Side-chain replacements in a nanobody against an ASCH domain-containing protein

Target sequence: MEKDVLTLHLAEPWYSMIVSAEKMEEYREIKPHWIKRLTTNCEVPYDVAAETHYGEVLYRPYTQVLFVKGYPKGNKPSVEKKIVDITIGKPKKGLCPKEFLNKEYFIIKFK

Starting nanobody, the binder: DVQLQASGGGSVQAGGSLRLSCVASQNVERFRQLGWYRQVPGSQRERVALIFFEYPFYAGSVEGRFTISRDNAKNSIYLQMNNLKPEDSAVYYCRAHRSDSYWGQGTQVTVSS

The predicted pose of the binder on its target:
């Protein structure tokens, strides 16, 4: 099975919490950039015959997520995790900034 | 148990325009997906336009010709269809989705060459 890696940049404290396994999910806004990067069935030229129940969001088949600490030049600290699920929901308290808590986000779950 | 009532279909010559409307029994803001689908007999229903959260997307075959929109105050979803072609002939269904899907009853669009 070939790897398919989603690269995400994030800042402290979230990066260190992922390294320590204190944080096992990450959040992205539901905006055109992330809709395009994470889903296949929201871009309508694509054949949606595989959307068997008409209600499913079909996610791209990423196998890993690579977390890169900030946007530093040169060699960058990073950690790679196995993706276990991509879904939509509300972030968990303590794992995101407080302003995220009452909105829906893409949730990338990993181990 | 959301009811959707679709309307605005009809017959039109190629190159013409139609505007489809879909009135929901609840606020359309509560849904993650609002869309228009079409189906010809013997084929699977295909999505032609989608509002995902607040962002519109279109099938390539209709992009630039069709516009999906919503009016939250009227609990309504619209499909403006311009420069219609015979291959656009189908029954058009509106859809609203959050965890369950709710479908309109369909409205027929017939485009004559």
């Amino acid at each position: 099975m070939e790897k398919d890696v989603l690269t995400l940049h994030l800042a402290e404290p979230w990066y260190s919490m992922i390294v320590s396994a204190e944080k096992m999910e990450e959040y992205r806004e539901i905006k055109p950039h992330w809709i395009k990067r994470l889903t296949t069935n929201c871009e309508v030229p694509y054949d949606v015959a595989a959307e068997t129940h008409y209600g499913e969001v079909l996610y791209r088949p990423y196998t890993q997520v690579l977390f890169v600490k900030g946007y530093p030049k040169g060699n960058k600290p990073s950690v790679e995790k196995k993706i276990v699920d991509i879904t939509i929901g509300k972030p968990k308290k303590g794992l995101c900034p407080k302003e995220f808590l009452n909105k829906e986000y893409f949730i990338i779950k990993f181990k | 148990d959301v009811q959707l009532q679709a309307s605005g279909g009809g017959s039109v010559q190629a190159g013409g325009s139609l505007r489809l409307s879909c009135v929901a029994s609840q606020n359309v803001e509560r849904f993650r997906q609002l869309g228009w689908y079409r189906q010809v007999p013997g084929s699977q229903r295909e999505r032609v336009a989608l509002i995902f959260f607040e962002y519109p997307f279109y099938a390539g075959s209709v992009e630039g010709r069709f516009t999906i929109s919503r009016d939250n105050a009227k609990n309504s979803i619209y499909l403006q269809m311009n420069n219609l072609k015979p291959e656009d002939s189908a029954v058009y269904y509106c859809r609203a989705h959050r965890s369950d899907s709710y479908w309109g009853q369909g409205t027929q669009v017939t485009v004559s060459s």

The site on the target is mostly loop: I30 and K31, a stretch from T39 to D47, and another from Y54 to V57. Helical P32, I35 and V48 and strand residue I88 complete it. Residues are numbered sequentially along each chain, not by an antibody scheme. All structures and effects here come from computational prediction, and real binding may differ.

At the start, the binder's CDR2 lays F52, F53, Y55 and F57 against a largely nonpolar target surface around I30 and I35. Its framework residues Y37, R45 and W103 meet target Y54, while R32 in CDR1 and R98 in CDR3 form salt bridges with target E104. Each candidate is made from, and compared with, the parent sequence, meaning the best design so far.

What happens when the binder takes Y55F in CDR2, with R95S and H97A in CDR3? Predicted binding is improved, and this candidate becomes the parent sequence. F55 keeps the tyrosine's contacts with target K31, P32 and I35, a surface that may suit a ring without a hydroxyl. The smaller CDR3 residues give up hydrogen bonds to the backbone of target Y54 and G55. The binder repositions, and its R32 leaves target I88 and E104 for V57. No single replacement can be credited.

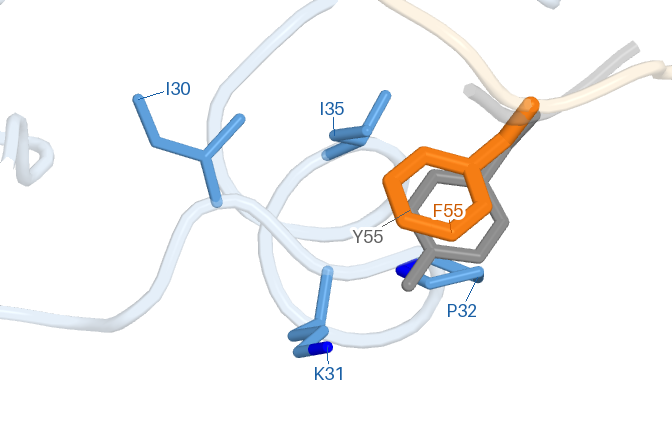
Binder Y55F beside target I30, K31, P32 and I35, with the old side chain gray, the new one orange and target residues blue. Throughout, dashed lines are the polar contacts of just the one model drawn; only those that persist from model to model count as bonds in the text.

How does the binder fare with F57Y and A59Y in CDR2, plus S99R and S101A in CDR3? It scores above the parent sequence, and all four are carried forward. Where A59 had no lasting contact, Y59 hydrogen-bonds to the backbone of target C42. Binder Y57 still meets C42 but loses the phenylalanine's contacts with target P32, I35 and K36. In CDR3, R99 newly grazes target G55 and E56, and A101 loosens the contact with target Y54. The new hydrogen bond is a plausible source of the gain, though it is not tested alone.

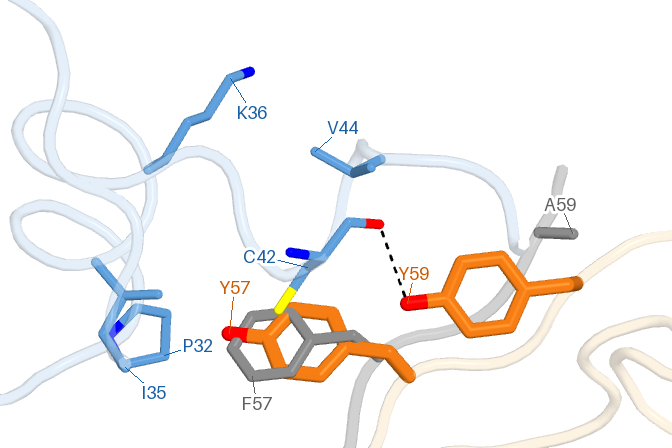
Binder F57Y and A59Y with target P32, I35, K36, C42 and V44.

What does Q33E in CDR1 do by itself? Predicted affinity increases, and the parent sequence now includes E33. The glutamine rested against target Y54, whereas the glutamate hydrogen-bonds to target N41, whose amide is a natural donor for a carboxylate. Binder Y37, R47 and Y59 also gain contact with target V48, P45 and V44, respectively, although binder R47 and R98 lose hydrogen bonds to the backbone of target V44 and E56. The benefit may come from both the new bond and this resettling.

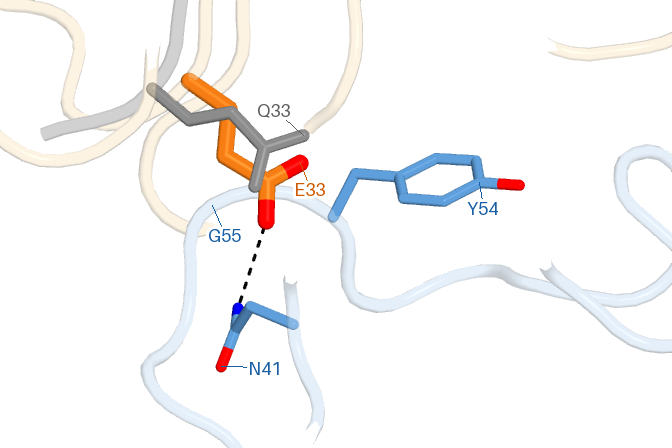
Binder Q33E with target N41, Y54 and G55.

What follows from F52W in CDR2, together with A97S and D100N in CDR3? This candidate scores far below the parent sequence, which stays in place. Binder F52 lay among target I35, N41, C42 and V57. The larger tryptophan reaches target G55 but loses I35, and the binder's E33 bond to N41 and L50 contact with C42 disappear. Binder S97 settles against target Y54 as N100 loses touch with it. The bigger ring may be disturbing its neighbors.

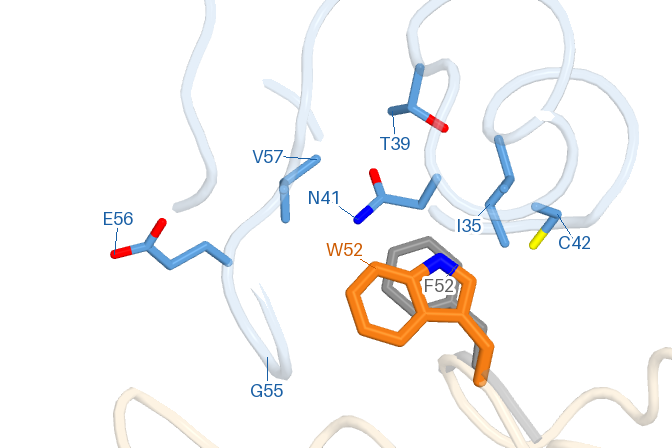
Binder F52W with target I35, T39, N41, C42, G55, E56 and V57.

What is the effect of Y59A, A97G and R99N? The candidate is expected to be a weaker binder and is set aside. Alanine cannot replace binder Y59's hydrogen bond to the target C42 backbone or its packing against C42 and V44. Binder G97 only brushes target E56, and N99 loses the arginine's faint contacts. The binder moves and its R32 regains the salt bridge to target E104, which evidently does not compensate.

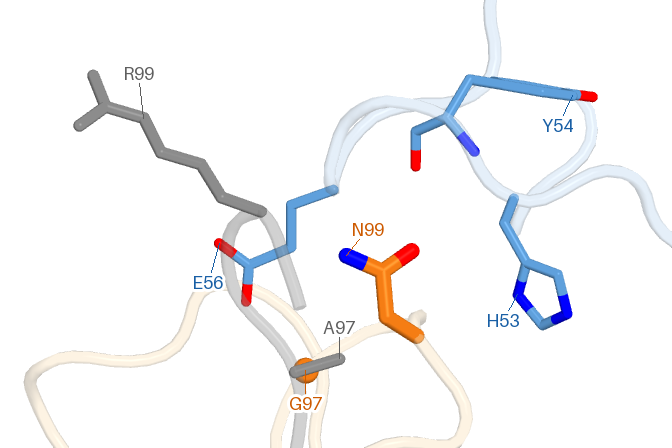
Binder R99N and A97G near target H53, Y54 and E56, with the old binder laid onto the new pose.

And what about F55K alone? Predicted binding is greatly reduced, so F55 stays. The binder can no longer be placed reliably on the target. Its phenylalanine covered target K31, P32 and I35, and lysine removes that flat nonpolar face while bringing a positive charge near K31. Either could account for the loss.

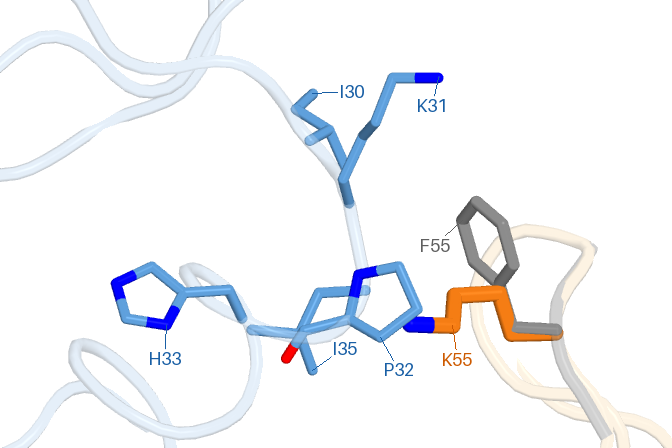
Binder F55K near target I30, K31, P32, H33 and I35, with the variant laid onto the parent's pose.

How does the charge reversal R99D play out in CDR3? Predicted binding is essentially unchanged, and the parent sequence keeps R99. The arginine only skimmed target Y54, G55 and E56, and the aspartate skims G55. Binder R32 gains a hydrogen bond to the G55 backbone, while binder Y37 and Y59 lose target V48 and V44. Charge at this peripheral position seems to matter little, despite the nearby acidic E56.

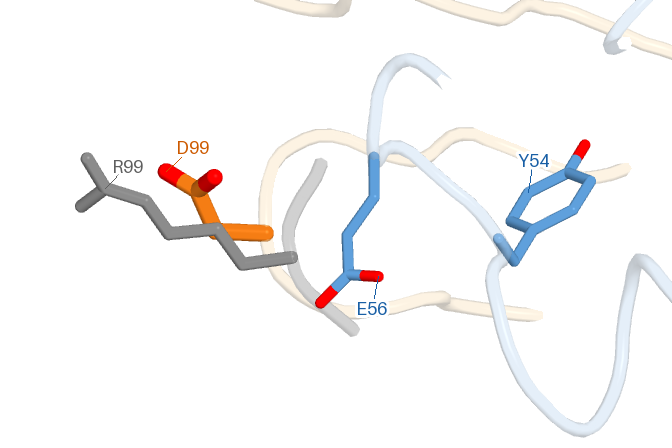
Binder R99D with target Y54 and E56.

What comes of combining F52I, F55Y, Y57H and A97D? Predicted affinity decreases sharply, and none is kept. No dependable complex emerges, so only the old contacts can guide us. Binder F52, F55 and Y57 together covered the target from K31 and I35 across to C42. Removing one ring and making the others more polar may undermine that cover, while binder D97 adds a charge where alanine lay near target Y54 and G55.

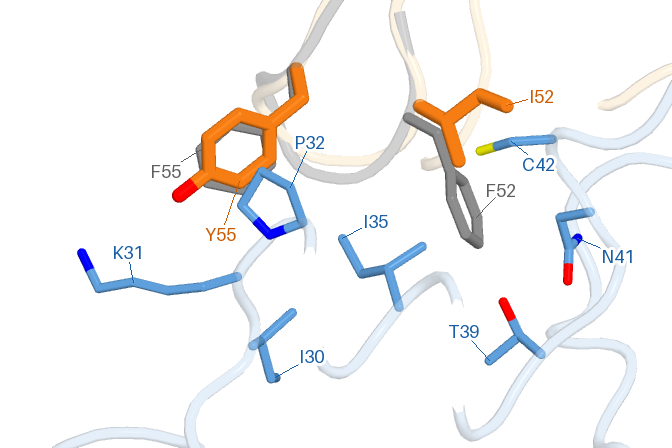
Binder F55Y and F52I near target I30, K31, P32, I35, T39, N41 and C42, with the variant laid onto the parent's pose.

Where do E33Y, A97Q, R99M and D100E leave the binder? Far below the parent sequence in predicted binding, so they are dropped. The binder's position becomes uncertain. E33Y swaps the carboxylate that bonded to target N41 for a bulky ring, while the CDR3 replacements alter residues that made only glancing contact around target Y54. Position 33 is a reasonable suspect, but crowding at 97 could also contribute.

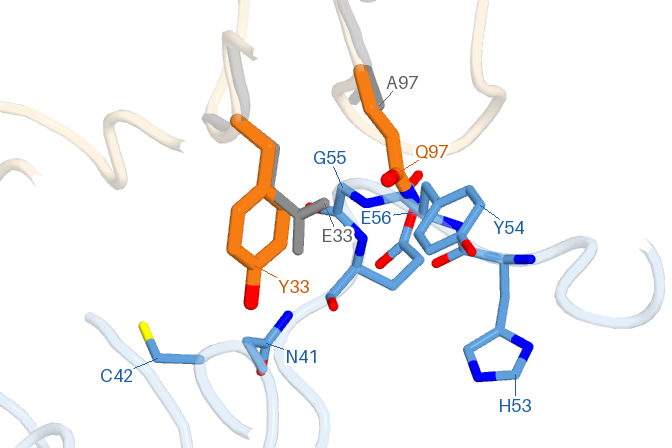
Binder E33Y and A97Q near target N41, C42, H53, Y54, G55 and E56, with the variant laid onto the parent's pose.

What do Y57P, Y59E and D100S bring? The result is expected to be a much weaker binder and is discarded. None of the new residues holds a lasting contact. Both binder tyrosines had pressed against target C42, and proline may also distort the CDR2 backbone. The binder shifts, and its framework R47 loses both the hydrogen bond to the target N41 backbone and the contact with P45.

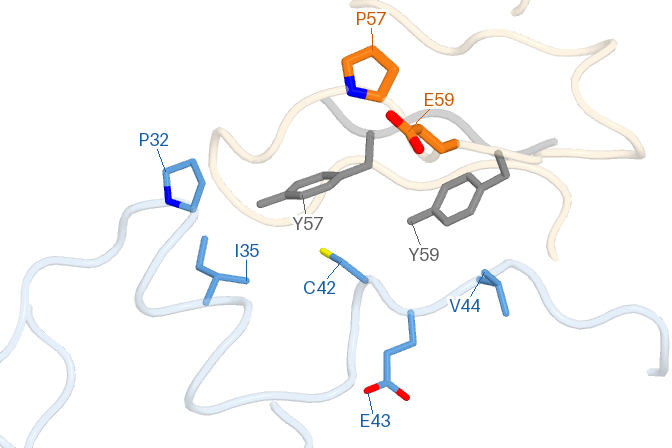
Binder Y59E and Y57P with target P32, I35, C42, E43 and V44.

How does A97Y do on its own? It scores below the parent sequence, so A97 remains. Alanine lightly touched target Y54 and G55, and tyrosine makes fuller contact with G55. Elsewhere, binder R47 gains a hydrogen bond to the backbone of target V44, but binder Y59 loses its packing against that residue. The large ring may nudge the rest of the interface out of place, so more local contact need not help.

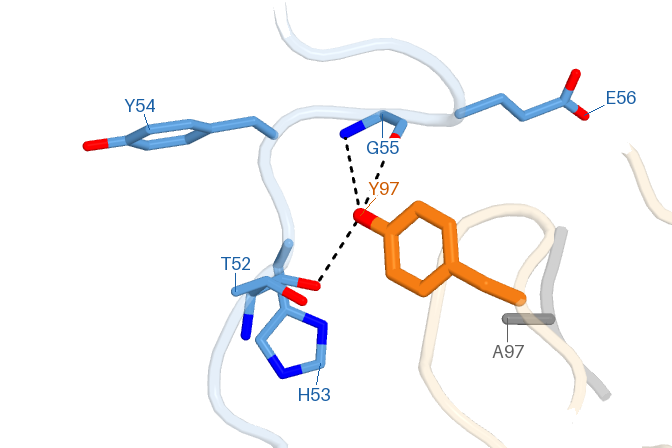
Binder A97Y with target T52, H53, Y54, G55 and E56.

What happens with L50I in CDR2, plus R98Y and R99Y in CDR3? Predicted binding is reduced, and the parent sequence stands. Binder L50 sat against target C42, which the differently branched isoleucine hardly reaches. Binder Y98 stays as marginal as the arginine, while Y99 lies against target E56 and forms a backbone-to-backbone hydrogen bond with target Y54. These gains appear to be outweighed, as binder E33, Y37 and R47 lose their hold on target N41, V48 and P45, respectively.

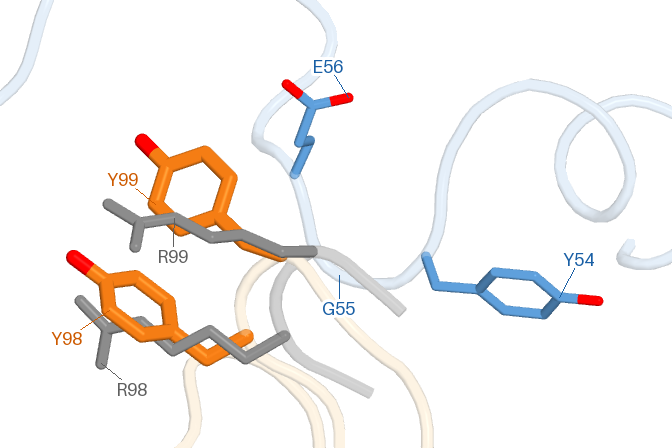
Binder R99Y and R98Y with target Y54, G55 and E56.

What about L50V, F52L, Y59R and R99Y together? Predicted affinity falls steeply, and the candidate is not taken further. It has no trustworthy placement on the target. Binder L50, F52 and Y59 all touched target C42, so shrinking the first two and making the third charged probably dismantles the packing there. R99Y, at the edge, was compatible with a defined complex in the previous candidate.

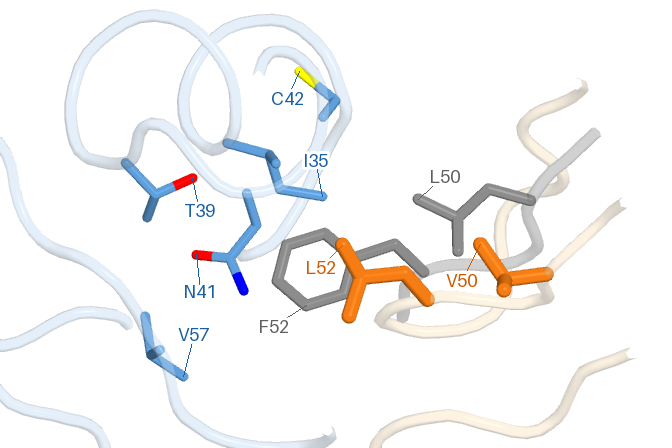
Binder F52L and L50V with target I35, T39, N41, C42 and V57.

How do L50P, F52K, Y59D and D100P fare? They score far below the parent sequence and are left behind. Again the binding arrangement is unresolved. Charged side chains replace the binder rings that met target I35, C42, V44 and V57, and proline at 50 may disrupt the binder's own strand. Binder D100 had only brushed target Y54.

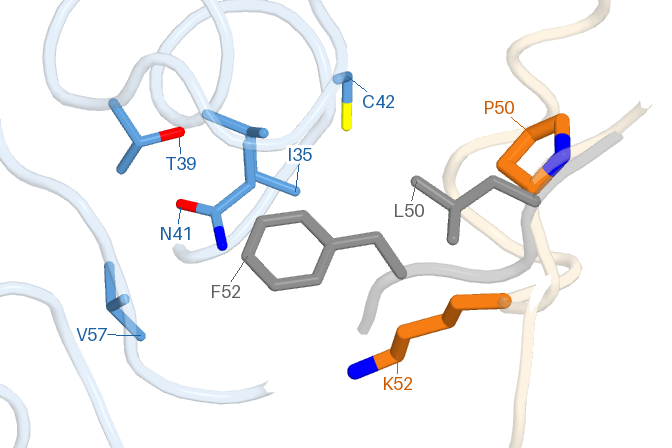
Binder F52K and L50P near target I35, T39, N41, C42 and V57, with the variant laid onto the parent's pose.

What is the outcome of E33T, F55Y and A101S? Predicted affinity decreases, and the parent sequence is retained. The shorter binder T33 loses the hydrogen bond to target N41 and just grazes G55. Binder Y55 meets target K31, P32 and I35 as phenylalanine did, and S101 remains peripheral. Binder Y37, R47 and L50 also lose contact with target V48, P45 and C42, respectively. The contacts point toward position 33, though they cannot exclude a cost from the hydroxyl at 55.

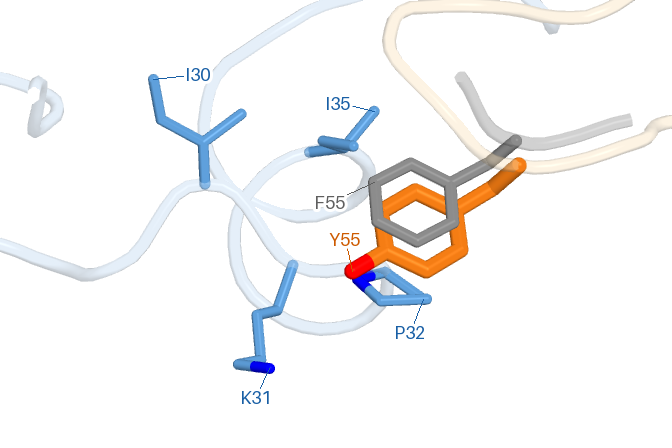
Binder F55Y with target I30, K31, P32 and I35.

And if F55Y comes with E33A and R98N? This candidate is expected to be a weaker binder and is not adopted. Binder A33 rests against target Y54 instead of bonding to N41, while Y55 keeps the same partners. Binder N98 gains a backbone hydrogen bond with target E56, but the binder moves and its Y37 leaves target V48. With 33 and 55 again changed together, their effects cannot be separated.

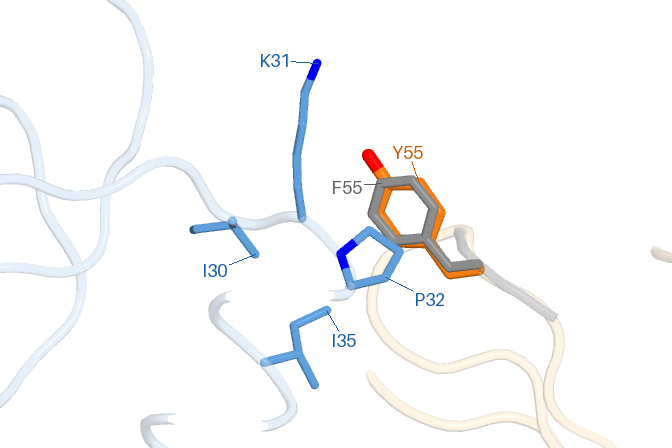
Binder F55Y against target I30, K31, P32 and I35.

What results from L50F, F52Y, F53M and R99F? Predicted binding is greatly reduced, leaving the parent sequence as it is. No reliable complex is modelled. Binder F53 had covered target I30, I35, V57 and I88, and methionine trades its rigid ring for a flexible chain. Extra bulk at binder 50 and a hydroxyl at 52 may also fit poorly near target C42, whereas position 99 had little contact to lose.

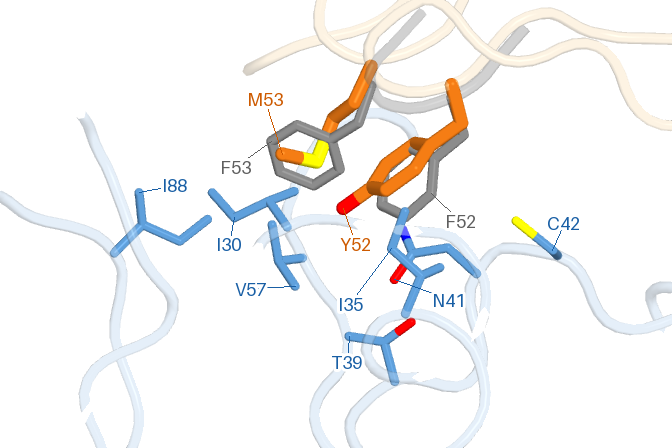
Binder F52Y and F53M near target I30, I35, T39, N41, C42, V57 and I88, with the variant laid onto the parent's pose.

The best design overall is the third candidate, which carries Q33E, Y55F, F57Y, A59Y, R95S, H97A, S99R and S101A. It scores far above the starting nanobody, and its interface is predicted with confidence.

Final sequence: DVQLQASGGGSVQAGGSLRLSCVASQNVERFRELGWYRQVPGSQRERVALIFFEFPYYYGSVEGRFTISRDNAKNSIYLQMNNLKPEDSAVYYCSAARRDAYWGQGTQVTVSS

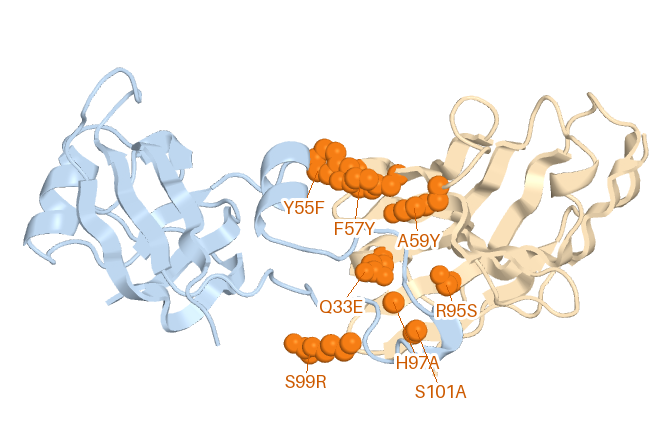
The whole final complex, with the target pale blue, the binder pale orange and side chains that differ from the start as orange spheres.

For this target, the predictions favor an interface carried by CDR2. Binder F52, F53 and F55 supply nonpolar rings for the target surface formed by I30, K31, P32, I35, V57 and I88. Binder L50, F52, Y57 and Y59 surround target C42, with Y59 also hydrogen-bonding to its backbone. Glutamate is favored at binder 33, where it bonds to target N41. Binder R32, Y37 and R47 add support at target V57, V48 and the N41 to P45 loop.

The predictions disfavor lysine at binder 55 and tyrosine at 97, where the small alanine does better, while 99 accepts either charge. Every candidate that replaces L50, F52, Y59 or E33 scores lower, although always with other replacements present. The modelled lesson is to preserve the shape and chemistry of these CDR2 and CDR1 contacts, to avoid charges and prolines in the CDR2 patch, and not to trade that patch for extra contact from CDR3.